The target was a BrnT family toxin from Treponema: MGKTVIHGNFEWDSDKAETNKKKHGIAFEEILPMFYSPLFWEQLDTAHSTAEETRYWGIARINGFVVVVCNYMEKKRIRIISARISTKEEERRYEEWCKQFYR

The starting binder was a 120-residue nanobody: QVQLQESGGGLVQPGGSLRLSCTASESLSNLKTIGWYRQISGKERELVARIYIRLGLEDYSDSVKGRFTITRDNTKNTVYLQMNSLKRGDTAVYYCNALINTPSSMRNIWGQGTQVTVSS

Modelled complex:
């Protein structure tokens, strides 16, 4: 367990950020703009949420990839837990959702 | 249906200030974002400022950073746009906008707009 890195409105554990980059090739610093996209969609993560910590799966296209980010609100900051490239199924569902946005 | 009611527009001299208000007909917690766009005559609507409700993030266009501030009052279901150091180029119709994002749909809700005119 590392230390909390604070990056503007965001935060994360330093060891998890390093592990995530090794495992998924994603630096948390690089995907922060996805949270500002109007096409950023998120869904409650009922499997990993608790009474104290409501977790979300967020998804958006950034830097040419569809990225899934697990996050929750830690007081006033968004805490990033993990980020990975979507599966093909997740990408397909995301694209279908985006089509509804333009309707 | 969420409805948005704007107020606060008017005529102001360059360097002056105005405060716009937008009241939603439902709790702000039902929205993904709420904020302000403007339409300068002859141009497309452009973002001015918005708040991401769950995330608490604020987003500003470069042209207004440092001069405009968006704030909210959840108890009144209202957002405010404080516009300081107004310039002639800020003359536009300002629209309140809310975004509803559910698993089954995403919809933009627009107010009627309020005119802001910066002129000496």
């Amino acid at each position: 367990m590392g230390k909390t890195v604070i990056h503007g409105n965001f935060e994360w554990d330093s060891d998890k950020a390093e592990t995530n980059k090794k495992k998924h090739g994603i630096a948390f610093e690089e995907i922060l703009p996805m949270f500002y996209s109007p096409l950023f969609w998120e869904q409650l993560d009922t499997a990993h949420s608790t009474a104290e910590e409501t977790r979300y799966w967020g998804i958006a296209r950034i830097n040419g990839f569809v990225v899934v980010v697990c996050n929750y609100m830690e007081k006033k900051r968004i805490r990033i837990i993990s980020a990975r490239i979507s599966t093909k199924e997740e990408e397909r569902r995301y694209e279908e959702w985006c089509k509804q946005f333009y309707r | 249906q969420v409805q948005l009611q704007e107020s606060g527009g008017g005529l102001v001299q360059p360097g002056g200030s105005l405060r716009l208000s937008c009241t939603a007909s439902e709790s702000l917690s039902n929205l993904k974002t709420i904020g302000w766009y403007r339409q300068i005559s002859g141009k497309e609507r452009e973002l001015v400022a918005r708040i991401y409700i769950r995330l608490g993030l604020e987003d500003y266009s470069d042209s207004v950073k440092g001069r405009f501030t968006i704030t909210r009052d959840n108890t009144k279901n209202t957002v405010y746009l404080q516009m300081n150091s107004l310039k002639r180029g800020d003359t536009a119709v300002y629209y309140c906008n809310a975004l509803i994002n559910t698993p089954s749909s995403m919809r933009n809700i627009w107010g009627q707009g309020t005119q802001v005119t910066v002129s000496s």

The site was rich in aromatic residues. It took in the target's helical Phe35, Tyr36, Trp97 and Gln100, strand residues Phe10, Trp41, Glu42, Tyr56, Asn71, Met73 and Ile78, and loop residues Asn9, Pro38, Phe40, Phe101, Tyr102 and Arg103.

All structures and outcomes here came from computational prediction rather than measurement. Numbering runs sequentially along each chain, without an antibody scheme. Each design was made from the best so far, the baseline, and compared with it. The starting nanobody could not be placed reliably on the target.

## Design 1: CDR2 and CDR3

With R54K, L55Y and N108D included, the binder was predicted to underperform the baseline. Neither version had a dependable pose, so contacts could not explain the decline.

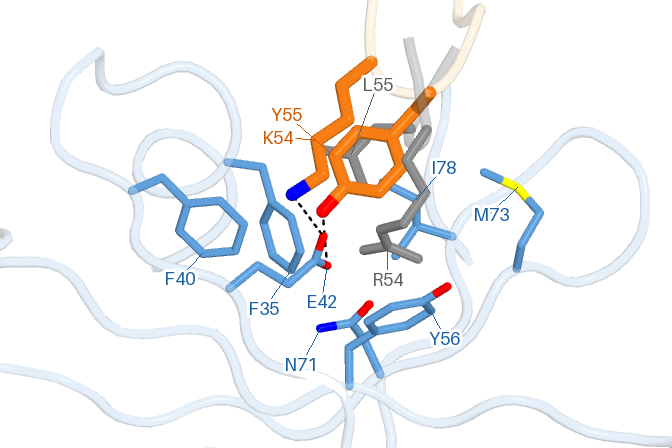
L55Y and R54K are shown with target residues including Phe35, Phe40 and Glu42, with old side chains gray, new ones orange and the target's residues blue. Throughout, dashed lines are the polar contacts of just the one model drawn; the text follows the consensus of the predictions, so the two can differ.

## Design 2: position 101

For the N101Q variant, predicted affinity improved greatly. The complex now had a credible pose, in which CDR3's Gln101 lay against the target's Trp41 and hydrogen-bonded to the backbone of its Glu42. Glutamine's extra methylene probably gave the amide the reach it needed. This became the baseline.

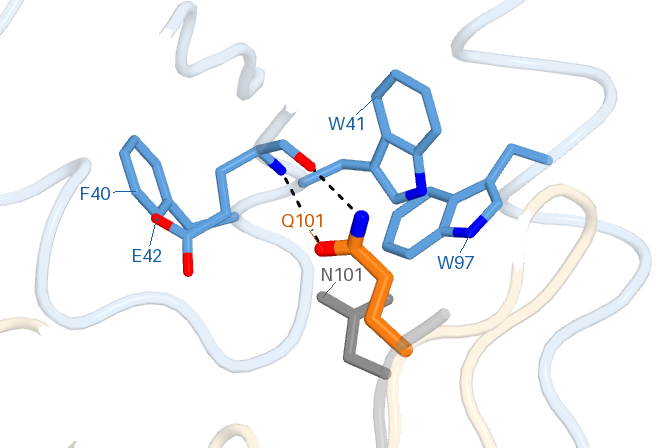
N101Q is shown with the target's Phe40, Trp41, Glu42 and Trp97.

## Design 3: position 54

What R54V produced was much weaker predicted binding. In CDR2, Arg54 had formed a salt bridge with the target's Glu42, rested against Glu42 and Tyr56, and hydrogen-bonded to Asn71. Short, nonpolar valine could supply neither polar interaction, which probably explained why the pose became uncertain.

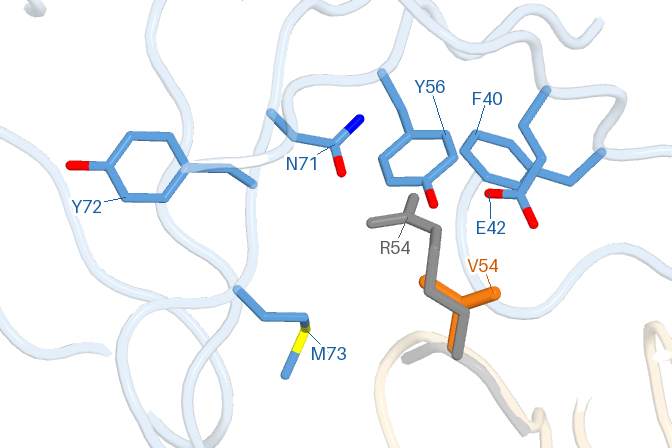
R54V is laid onto the earlier pose, with the target's Glu42, Tyr56 and Asn71.

## Design 4: position 101

Against the target, Q101V made for a far worse binder in the model, with no reliable placement. Valine lacked both the length and the amide that glutamine had used at the target's Trp41 and Glu42, suggesting that hydrophobicity alone was insufficient here.

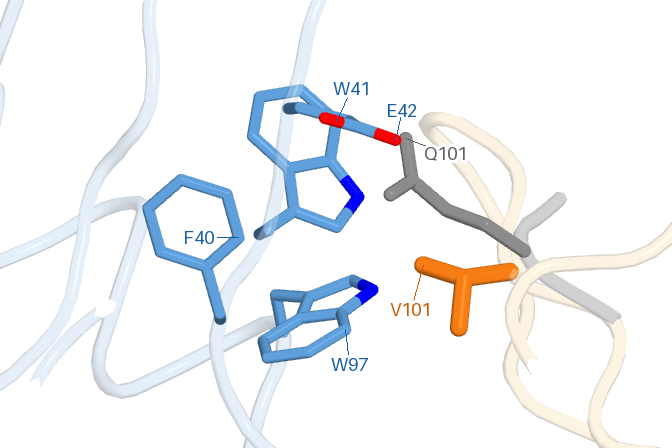
Q101V is laid onto the earlier pose, with the target's Trp41 and Glu42.

## Design 5: position 55

As long as L55A was included, the binder was expected to fall far short of the baseline. CDR2's Leu55 had nestled against the target's Phe35, Phe40 and Ile78. A lone methyl group probably covered too little of this hydrophobic patch, and the pose was no longer trustworthy.

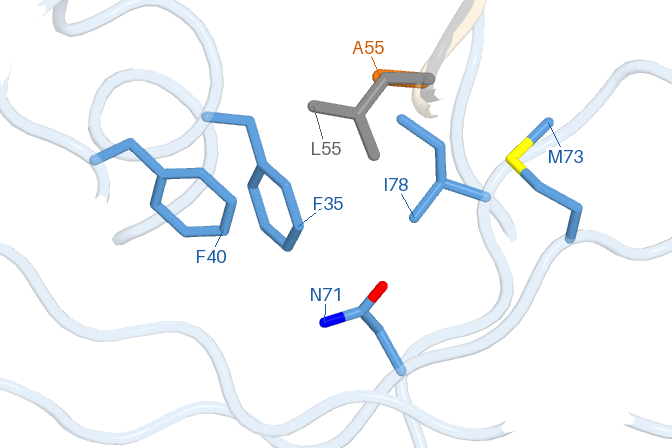
L55A is laid onto the earlier pose, with the target's Phe35, Phe40 and Ile78.

## Design 6: CDR1 and CDR3

For the variant combining K32L, S104W and R107L, predicted affinity declined steeply and the pose became unreliable. CDR1's Lys32 had packed against the target's Phe40, hydrogen-bonded to its backbone and formed a salt bridge with Glu42. The binder's Ser104 had only grazed target Trp97 and Gln100, and its Arg107 had no consistent partner. Losing lysine was the likeliest cause, though this design did not isolate it.

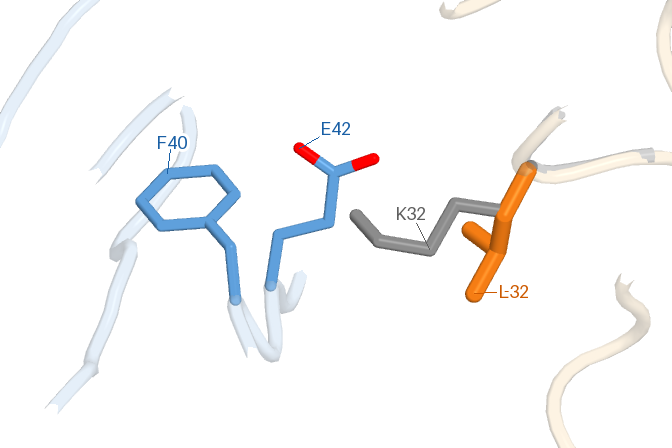
K32L is laid onto the earlier pose, with the target's Phe40 and Glu42.

## Design 7: position 52

What Y52R produced was far weaker computed binding. CDR2's Tyr52 had leaned on the target's Tyr36 and hydrogen-bonded to its backbone. Arginine bonded instead to the backbone of target Phe35 and Ser37, and the pose shifted.

The binder's Lys32 and Asp59 gained packing on target Glu42 and Tyr36, respectively. However, Lys32 lost its hydrogen bond to target Phe40, Arg54 its bond to target Asn71, and Leu55 its contact with target Phe35. The new bonds apparently cost more than they returned.

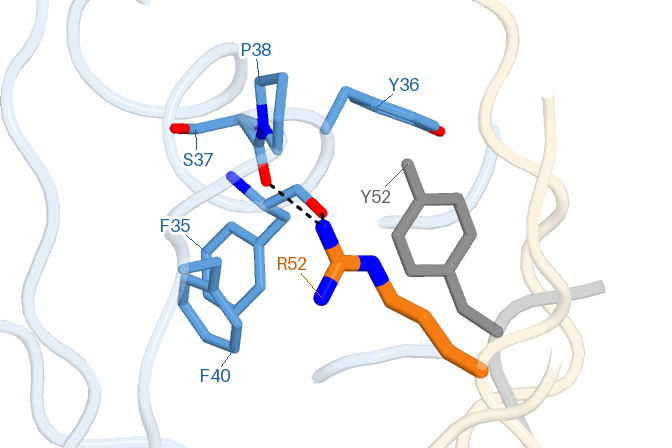
Y52R is shown with the target's Phe35, Tyr36 and Ser37.

## Design 8: position 108

Against the target, N108E made for a better predicted binder. CDR3's Asn108 had only brushed the target's Phe101 and Tyr102, and glutamate found no lasting partner, so the contacts left the gain unexplained. The replacement was carried forward.

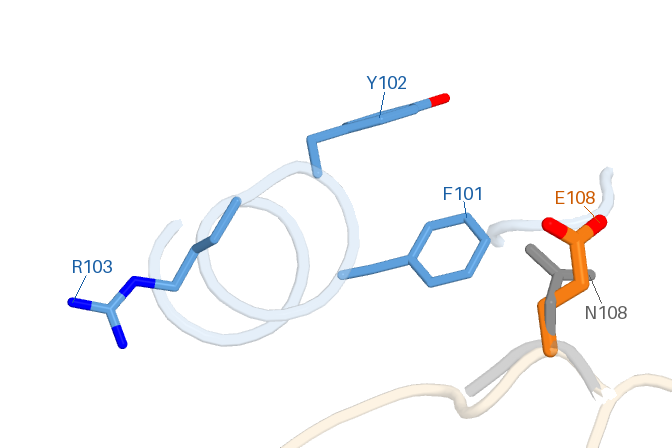
N108E is shown with the target's Phe101, Tyr102 and Arg103.

## Design 9: position 32

With K32L alone, the binder was predicted to underperform the baseline badly, and it lost its well-defined pose. This replacement was therefore damaging even without its companions from design 6. Leucine could offer packing, but presumably could not make up for lysine's bonds to the target's Phe40 backbone and Glu42.

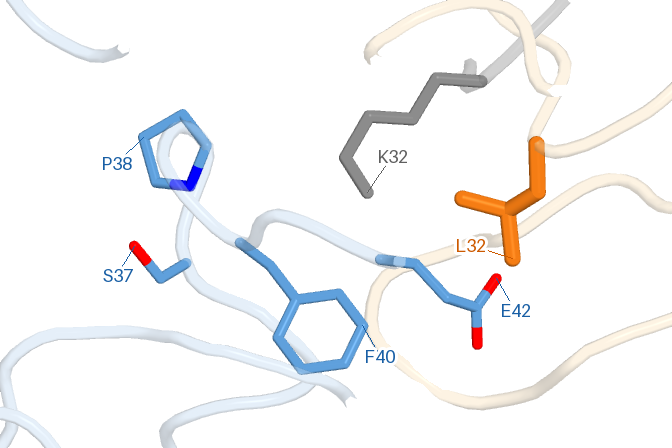
K32L is shown with the target's Ser37, Pro38, Phe40 and Glu42.

## Design 10: position 101

For the Q101E variant, modelled affinity declined. Glutamate kept the hydrogen bond to the backbone of target Glu42, but packed on target Trp97 instead of Trp41 and Glu42. The binder's Lys32 also lost its packing on target Phe40. Glutamine's length was preserved, but placing a negative charge close to the target's Glu42 probably introduced repulsion.

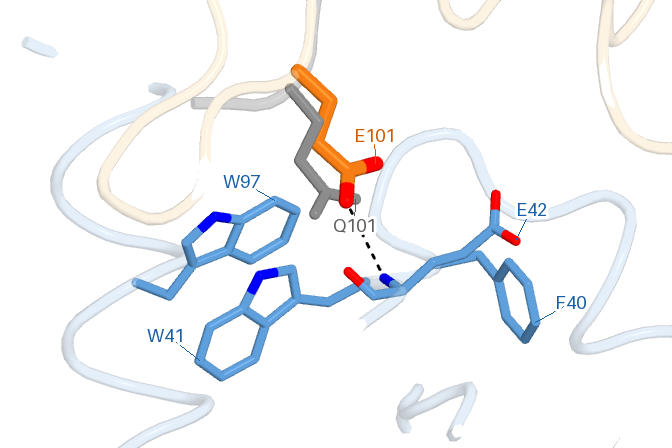
Q101E is shown with the target's Trp41, Glu42 and Trp97.

## Design 11: all three CDRs

What K32D, L57D and S105A produced together was much weaker predicted binding, without a credible pose. The charge at binder position 32 was reversed beside the target's Glu42. CDR2's Leu57, which had contacted target Asn9, Phe10, Phe35, Tyr36 and Ile78, became charged in a largely hydrophobic setting. The binder's Ser105 had touched target Gln100 and made a backbone hydrogen bond to target Trp97. Either aspartate could plausibly have been disruptive, but the effects were inseparable.

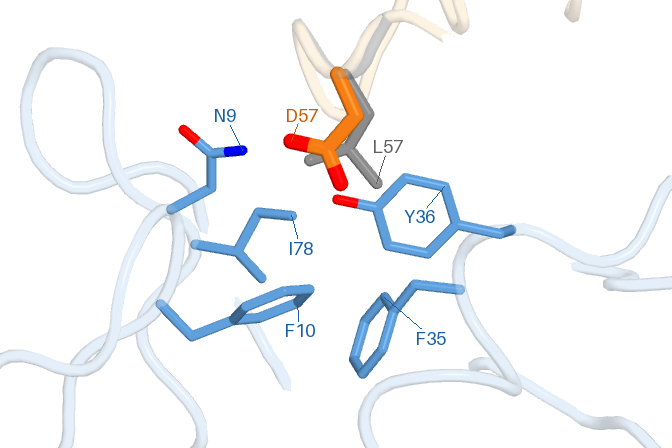
L57D is laid onto the earlier pose, with the target's Asn9, Phe10, Phe35, Tyr36 and Ile78.

## Design 12: position 55

Against the target, L55T made for a better binder in the prediction. Leucine had been touching target Phe35 and Ile78, whereas threonine touched Met73 and Ile78. Given the alanine result, this spot seemed to need some bulk while favoring a compact, branched side chain. Thr55 joined the baseline.

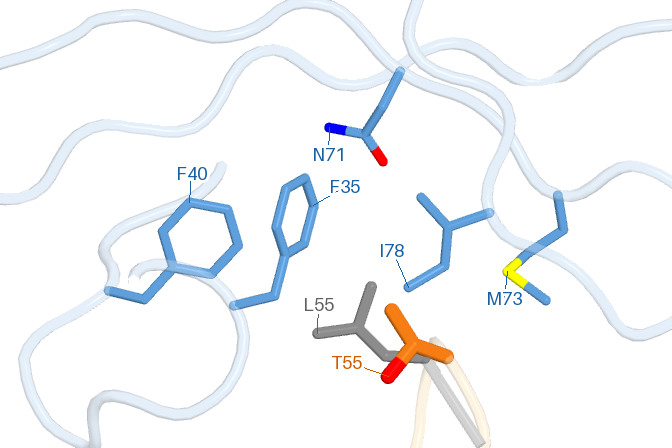
L55T is shown with the target's Phe35, Met73 and Ile78.

## Design 13: position 57

As long as L57F was included, the binder was expected to trail the baseline by a wide margin. Phenylalanine retained leucine's contacts with target Asn9, Phe10, Tyr36 and Ile78 but lost Phe35. That modest change hardly explained so large a decline, although the rigid ring may have fitted the pocket poorly.

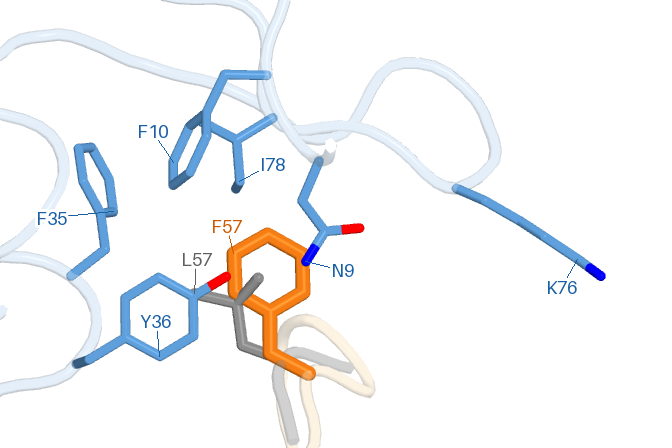
L57F is shown with the target's Asn9, Phe10, Phe35, Tyr36 and Ile78.

## Design 14: CDR1 and CDR2

For the variant carrying K32R, Y52F and R54K, predicted affinity fell sharply and no dependable pose remained. Both positive charges facing the target's Glu42 were preserved, but their reach and hydrogen-bonding geometry changed. The binder also lost the Tyr52 hydroxyl near the target's Tyr36 backbone. Individually conservative replacements thus proved costly together, with none singled out.

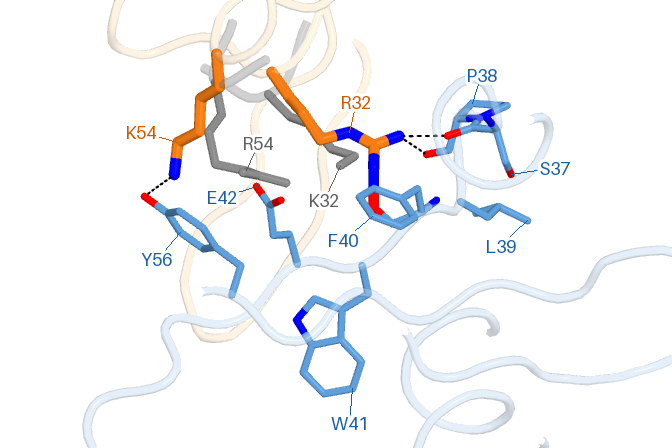
K32R and R54K are shown with target residues including Phe40, Glu42 and Tyr56.

## Design 15: CDR2 and CDR3

What Y52S, S104T and S105Y produced was tighter predicted binding. Serine gave up Tyr52's contacts with target Tyr36, while the binder's Arg50 gained a hydrogen bond to that residue's backbone, perhaps using the vacated space. Like the serines they replaced, Thr104 only skimmed target Trp41, Trp97 and Gln100, and Tyr105 rested on target Gln100. No single replacement could be credited, and all three were kept.

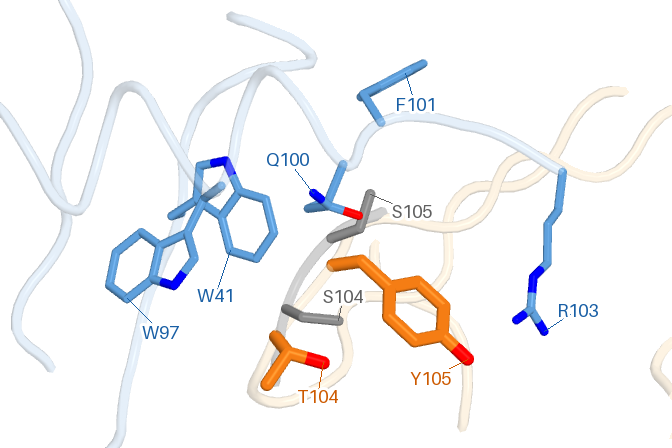
S105Y and S104T are shown with the target's Trp41, Trp97 and Gln100.

## Design 16: all three CDRs

Against the target, K32H, T55M and T102V made for a far worse modelled binder. Histidine kept the hydrogen bond to the target's Phe40 backbone, but its salt bridge with Glu42 gave way to simple packing. Methionine added target Phe35 and Phe40 to threonine's contacts, and position 102 still only grazed target Trp41. The binder's Arg50 and Gln101 gained packing on target Pro38 and Glu42, respectively. The extra packing may have failed to offset the lost salt bridge, though the cause was not isolated.

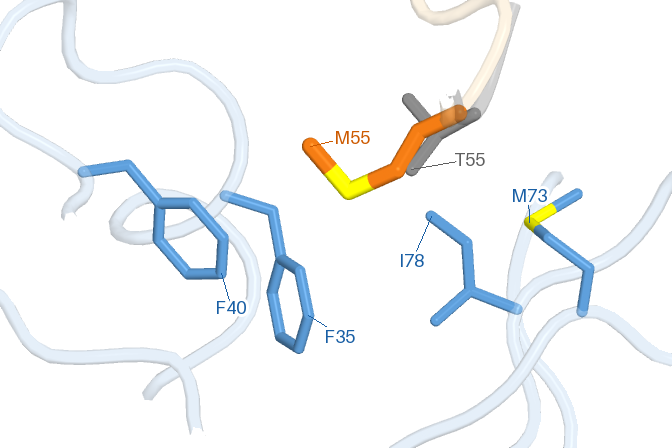
T55M is shown with the target's Phe35, Phe40, Met73 and Ile78.

## What the predictions favored

Design 15 was the best overall, with a confidently modelled interface and far better predicted binding than the start. It carried Y52S, L55T, N101Q, S104T, S105Y and N108E: QVQLQESGGGLVQPGGSLRLSCTASESLSNLKTIGWYRQISGKERELVARISIRTGLEDYSDSVKGRFTITRDNTKNTVYLQMNSLKRGDTAVYYCNALIQTPTYMREIWGQGTQVTVSS

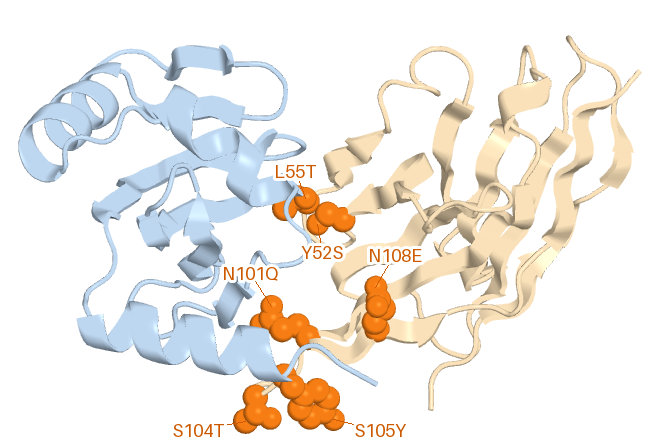
The whole final complex is shown with the target pale blue, the binder pale orange and side chains that differ from the start as orange spheres.

The predictions favored a binder built around the target's Glu42. Lys32 and Arg54 formed salt bridges with it while also hydrogen-bonding to the target's Phe40 backbone and Asn71, respectively. Gln101 reached the Glu42 backbone with a long, neutral amide and lay against target Trp41.

On the hydrophobic patch around target Ile78, fit appeared to matter more than size, favoring compact threonine at binder position 55 and leucine at 57. The binder's Arg50 and Asp59 engaged target Tyr36, with a small serine accepted at 52 in that combination. In CDR3, Leu99, Met106 and Glu108 ended up against target Phe101, Met106 also contacted target Trp41 and paired backbones with target Tyr102, and Tyr105 covered target Gln100.

The changes to avoid were nonpolar replacements at binder positions 32 and 54, a shorter or acidic side chain at 101, arginine at 52, alanine at 55 and phenylalanine at 57.